User: The target is NADH-quinone oxidoreductase subunit E from candidate division NC10.

Target sequence: MISDETKKRLDELVKRYPEKRSALIPILHDVQAEVGYLSPEAIAWVAAYLTLSPADVMSVASFYDMLHLEPVGKHMIYVCHNLTCSLLGAERLIRHLENRLGIRMGETTPDGLISLKRMECLASCGTAPAIQIDGVFYERVTPQTLDELLEKLRNGRLQGSRT

Starting minibinder: GRRIERALRRLIREFERRADESPVARDLLRGLRKMLRMYRRAVREGRIAAFARFGRRHLAYSADSLFAYAHAEFREALR

A model of the two together, with the target as the first chain:
Amino acid sequence: MISDETKKRLDELVKRYPEKRSALIPILHDVQAEVGYLSPEAIAWVAAYLTLSPADVMSVASFYDMLHLEPVGKHMIYVCHNLTCSLLGAERLIRHLENRLGIRMGETTPDGLISLKRMECLASCGTAPAIQIDGVFYERVTPQTLDELLEKLRNGRLQGSRT
Amino acid sequence: GRRIERALRRLIREFERRADESPVARDLLRGLRKMLRMYRRAVREGRIAAFARFGRRHLAYSADSLFAYAHAEFREALR
Repeated sequence: MISDETKKRLDELVKRYPEKRSALIPILHDVQAEVGYLSPEAIAWVAAYLTLSPADVMSVASFYDMLHLEPVGKHMIYVCHNLTCSLLGAERLIRHLENRLGIRMGETTPDGLISLKRMECLASCGTAPAIQIDGVFYERVTPQTLDELLEKLRNGRLQGSRT
Repeated sequence: GRRIERALRRLIREFERRADESPVARDLLRGLRKMLRMYRRAVREGRIAAFARFGRRHLAYSADSLFAYAHAEFREALR
């Protein structure tokens, strides 16, 4: 449920933009930070707030990797994925993650701890394959390095660490 | 057609300079790189008109101040 306090915050946010609609993506991020994910109710609310159709808002939201249209786990693991990263081992890394966590890409572990998602790669070929865990980027990831990160994550010892 | 690619590369360079400013800027950069890959695929498959329609629709609904100064150039390239 979108609160009146959220509406007031968004009213201030839009003042930074030439038009209300120009703030669609920042607004979606702000709403997501409050409600956890962009549910159909959240999408409809944003669409009404900006005078856009819900289908158009959903289409935009689905385009951006960091916007979630379904509930997500406590920790987000993104695997950078494109043709170059696939050739350099991203597909093998994805398979390793799926096997270790017992879920498929796009899913969340049953305990709600970890979600997996693909993202458009920001890394160059020299840093591939790369992953992002809770906003922190890890480059040239091997299955061994990944297992170490997962162990730290499960034990609560991987909080906002920098690499 | 090559105007579209040049406009996308220019926007990408602009957002590369801004990506450290916020997670939103990083998400927008990823989106632009995704659009460039889509464009290149559309060229290979002879579907540039479909890409242009997507691009025009995307800009109509997702513009923010970071796109504003380059919007006219990108929109013109999509024509």

Model: All structures and binding effects here are predicted, not measured.

User: Is complex formation favoured or disfavoured by the binder mutation K34H?

Model: Strongly disfavoured, in the prediction. K34 hydrogen-bonds to the target's F63 backbone and lies against F63 and E120. The variant has no reliable pose; histidine may be too short to replace these contacts.

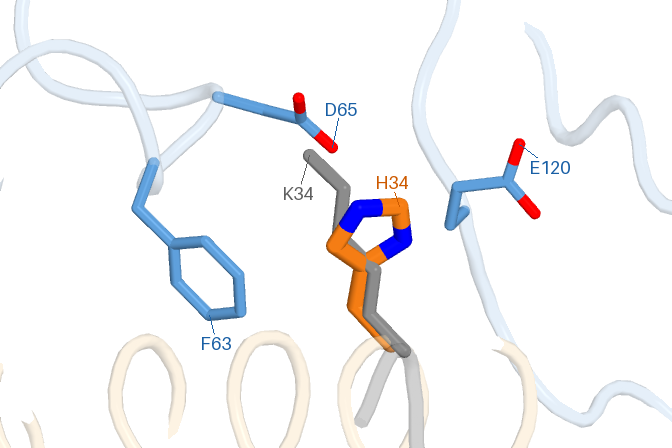
K34H beside target F63, D65 and E120, with the old side chain gray, the new one orange and target residues blue. Each close-up shows one of several predicted models, with close polar atoms joined by dashes; some don't hold up in repeat predictions, and the text doesn't count them.

User: Does D27N/K34G/F54I/R57K bind more poorly than the parent sequence, as my colleague thinks?

Model: Yes, predicted binding is far poorer, with no dependable pose. D27 hydrogen-bonds to target H29 and M66, K34 and F54 touch target F63, and R57 has no steady partner. Losing K34 again is plausibly part of the damage.

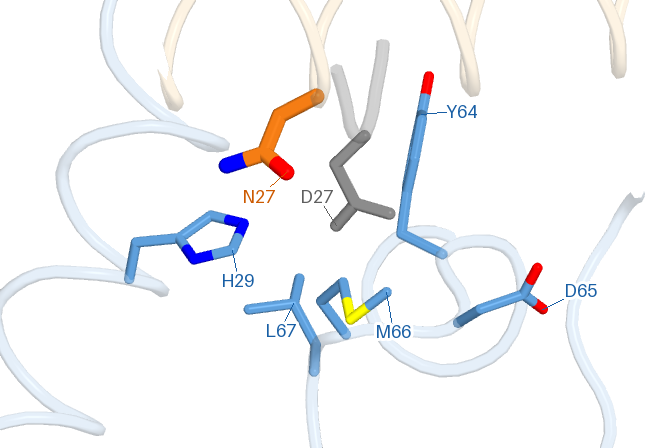
D27N, overlaid on the parent sequence's pose, near target H29, Y64 and M66.

User: If we swap in R30Y/R37K, does the binder hold on any differently?

Model: Yes, it is predicted to hold better, and becomes the parent sequence. Y30 keeps arginine's contacts with target M119 and L122 but drops those with E120 and Q132, while K37 preserves the salt bridge to target E120. A ring may suit this partly nonpolar patch, though neither mutation is tested alone.

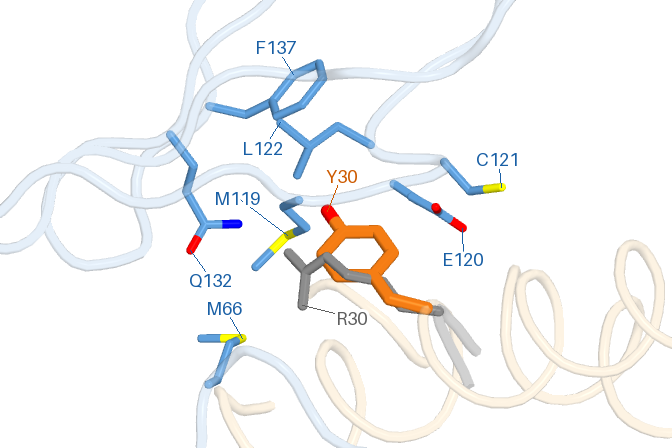
R30Y near target M119, L122 and Q132.

User: Would Y30F/M35R/A68R/E73K strengthen the grip?

Model: No, the modelled grip is far weaker, and no clear pose emerges. In the parent sequence, Y30 meets target M119 and L122, M35 meets F63, A68 meets Y17 and P18, and E73 grazes R16. Arginines may fit poorly at two nonpolar contacts.

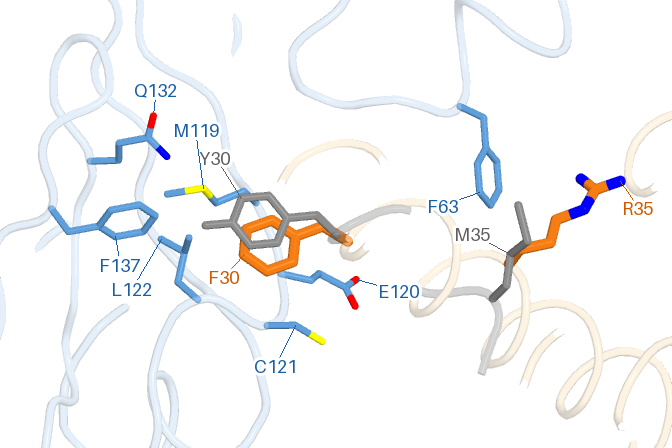
Y30F and M35R near target F63, M119 and L122.

User: Which direction does affinity move with K34R/Y61R?

Model: Sharply downward, as computed. R34 keeps the hydrogen bond to target F63 and adds a salt bridge to E120. R61 trades target L24 and L52 for a salt bridge to D56. The added charge pairs apparently cannot replace tyrosine's packing.

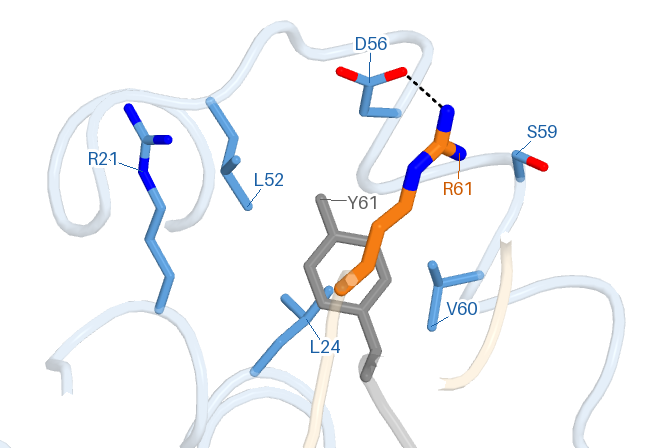
Y61R near target L24, L52 and D56.

User: Does R33S favour or disfavour the complex?

Model: It is predicted to disfavour it. R33 only brushes target C121 and L122, as does serine, which also brushes E120. Other binder residues even gain contacts, so the contacts do not explain the loss.

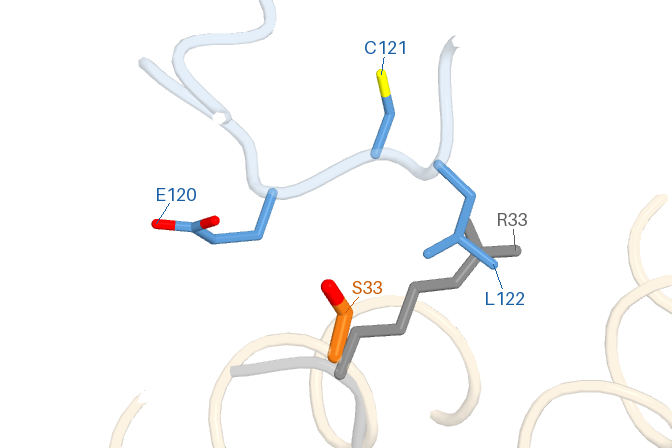
R33S near target E120, C121 and L122.

User: My colleague expects Y30F/Y61V to bind more poorly than the parent sequence. Is that so?

Model: Yes, computed binding is poorer. F30 touches more of the target than Y30, including M66 and F137, but V61 loses target L24 and L52, keeping only V60. Shrinking residue 61 is the likelier cost.

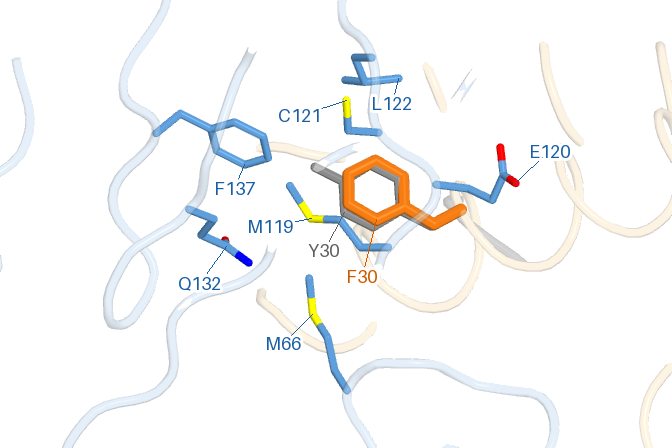
Y30F near target M66, M119, L122 and F137.

User: With P23S/V24F/F54L/S62W swapped in, does the hold change?

Model: Yes, the predicted hold is far weaker, without a settled pose. Beforehand, P23 skims target H29 and M66, V24 rests on P26 and H29, F54 touches F63, and S62 hydrogen-bonds to Y64. The two new aromatic side chains may crowd the interface.

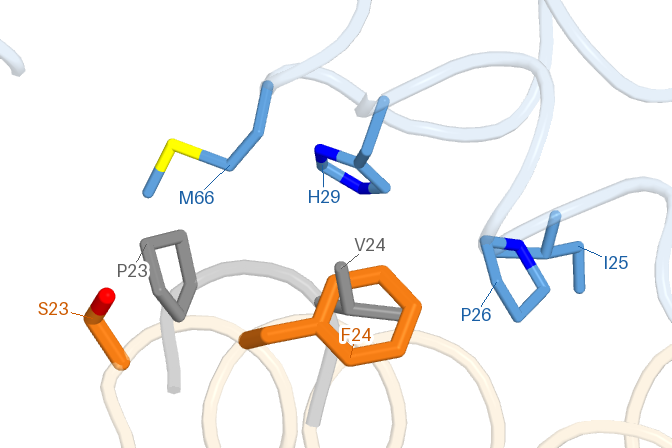
V24F and P23S near target P26, H29 and M66.

User: Would P23D/D27L/L28F/S62T tighten the grip?

Model: No, it loosens the modelled grip. D23 meets target H29, and F28 exchanges target Y64 for P26. L27 packs broadly but loses the hydrogen bonds to target H29 and M66, and T62 loses the one to target Y64. The binder's K34 also loses its salt bridge to target D65. These polar losses may outweigh the added packing.

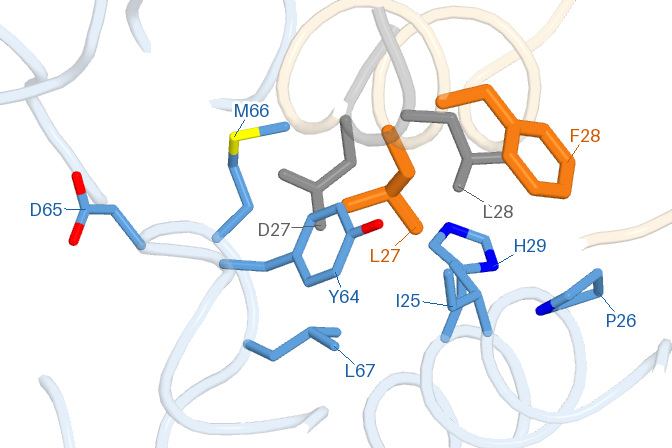
D27L and L28F near target I25, H29 and Y64.

User: Where does affinity go with M38F/Y61R?

Model: Far downward, in the prediction. F38 touches target F63 as methionine does, while R61 keeps target L24 and L52 but loses V60. Both variants containing Y61R fare badly, suggesting that arginine suits this largely hydrophobic spot poorly.

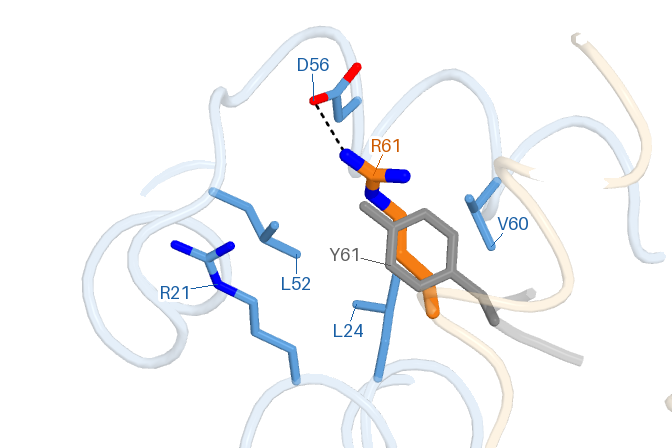
Y61R near target L24, L52 and V60.

User: Is complex formation helped or hindered by L28A/M35F/K37R/A68Q?

Model: Greatly hindered, as modelled, with no trustworthy pose. L28 normally sits against target I25 and Y64, M35 against F63, and A68 against Y17 and P18. Disturbing these fits seems a likelier cause than K37R, since either residue there can pair with target E120.

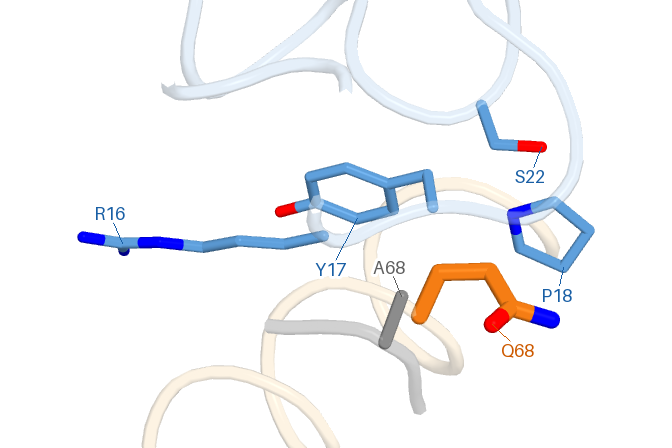
A68Q near target R16, Y17 and P18.

User: Is it true, as my colleague suspects, that V24F alone binds more poorly?

Model: Yes, predicted binding is weaker. F24 keeps valine's contacts with target P26 and H29 and adds I25. However, binder L28 loses target I25 and binder S62 loses its hydrogen bond to target Y64, so the ring probably displaces its neighbours.

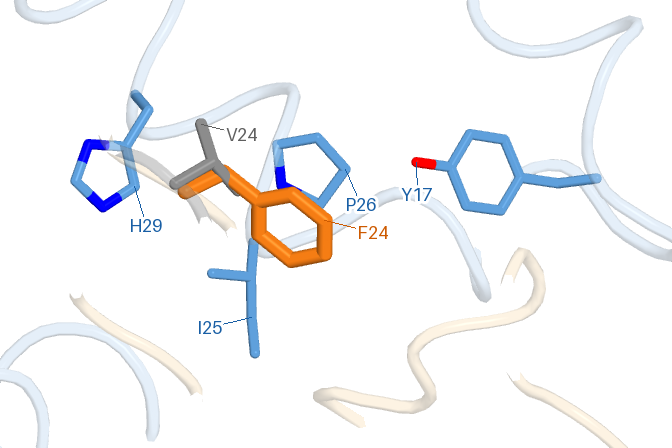
V24F near target I25, P26 and H29.

User: If we swap in S65V, is the hold any different?

Model: Yes, the computed hold is better, making this the parent sequence. Serine's hydrogen bond to the target's S22 backbone gives way to valine packing against Y17 and P26, rings that plausibly prefer a nonpolar partner. Nearby, binder D64 gains target P18 and a hydrogen bond to S22, while binder Y61 shifts from target L52 and V60 toward I25.

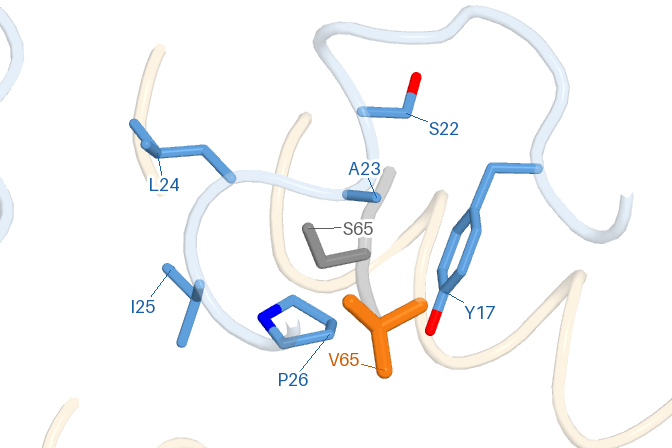
S65V near target Y17, S22 and P26.

User: Would Y30I/K34L/M35Y/A68I make the grip stronger?

Model: No, the predicted grip is much weaker and the pose uncertain. Leucine cannot supply K34's hydrogen bond to target F63 or its salt bridge to D65, nor isoleucine Y30's hydrogen bond to target Q132. Larger residues at 35 and 68 may also crowd target F63 and Y17.

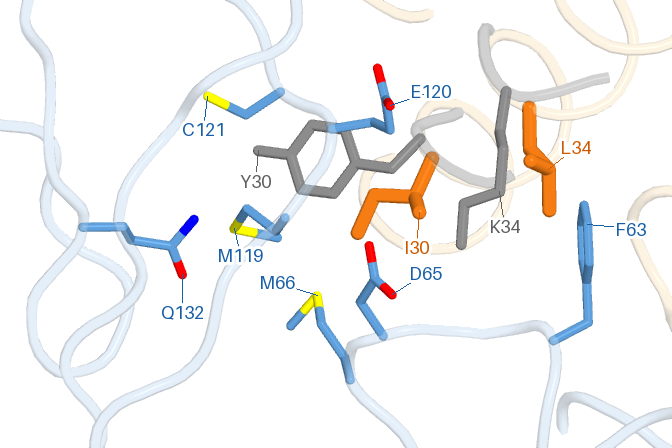
Y30I and K34L, overlaid on the parent sequence's pose, near target F63, D65 and Q132.

User: Which way does affinity move with A19R/Y61H?

Model: Steeply downward, as computed. R19 gains a contact with target L122, and H61 touches target L24 and I25 just as tyrosine does. Binder A68 loses target R16, but the contacts hardly explain so large a drop.

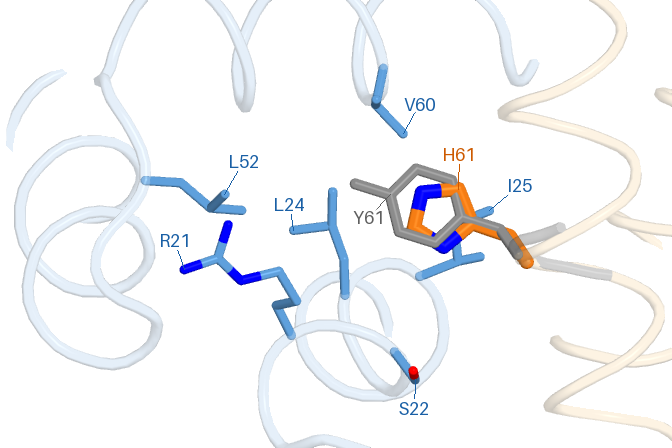
Y61H near target L24 and I25.

User: Is the complex favoured or disfavoured by D27S/I48V/G55N/S62M?

Model: Favoured, in the prediction, and this variant becomes the parent sequence. S27 keeps the hydrogen bond to target H29 but gives up Y64 and the backbone bonds to D65 and M66. M62 settles against target Y64, which S62 only grazes. Residues 48 and 55 make no steady contact before or after. Methionine's packing may help, but no mutation is isolated.

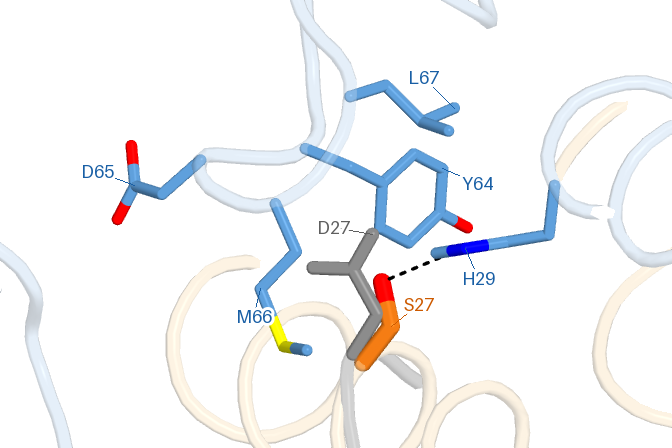
D27S near target H29, Y64 and M66.

User: Does swapping in Y30A alter the hold?

Model: Not really; predicted binding is about the same, and the parent sequence stays. Y30 covers target M66, M119, C121 and L122, whereas alanine touches only E120. Binder R33 gains a hydrogen bond to the target's C121 backbone, which may compensate.

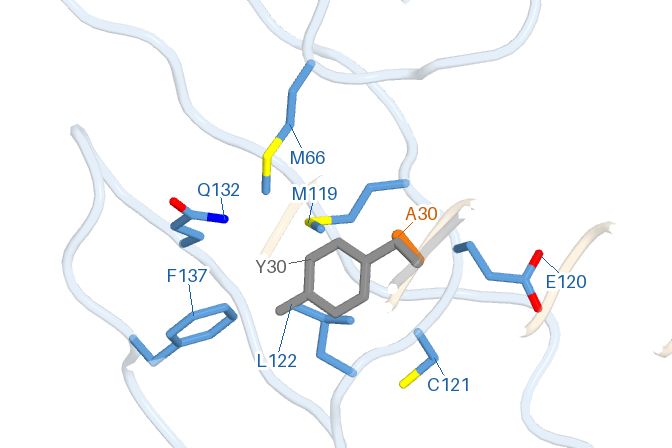
Y30A near target M119, E120, C121 and L122.

User: Which design is best overall, and what does this target want?

Model: The best carries D27S/R30Y/R37K/I48V/G55N/S62M/S65V and is predicted to bind far better than the start.

Final sequence: GRRIERALRRLIREFERRADESPVARSLLYGLRKMLKMYRRAVREGRVAAFARFNRRHLAYMADVLFAYAHAEFREALR

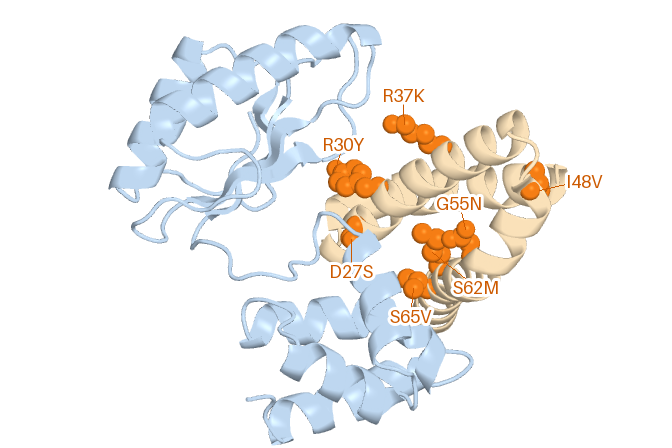
The final complex, with the target pale blue, the binder pale orange and side chains that differ from the start as orange spheres.

The predictions favour nonpolar packing from the binder's second and third helices, supported by a few polar contacts. On the second, they favour K34 bonding to the target's F63 backbone, with M35 and M38 against that ring. Compact V24 and a hydrogen-bonding residue at 27 face target H29, L28 meets target I25, and K37 pairs with target E120. R33 is preferred to serine, while the ring at 30 appears dispensable.

On the third helix, they favour tyrosine at 61 against target L24, methionine at 62 against target Y64, and a small hydrophobic residue at 65 against target P26. Binder H58 and D64 hydrogen-bond to target Y64 and S22, respectively.

They argue against replacing K34 or Y61 and against adding bulk at 24, 35 or 68, although the evidence for 35, 61 and 68 comes only from combined mutations.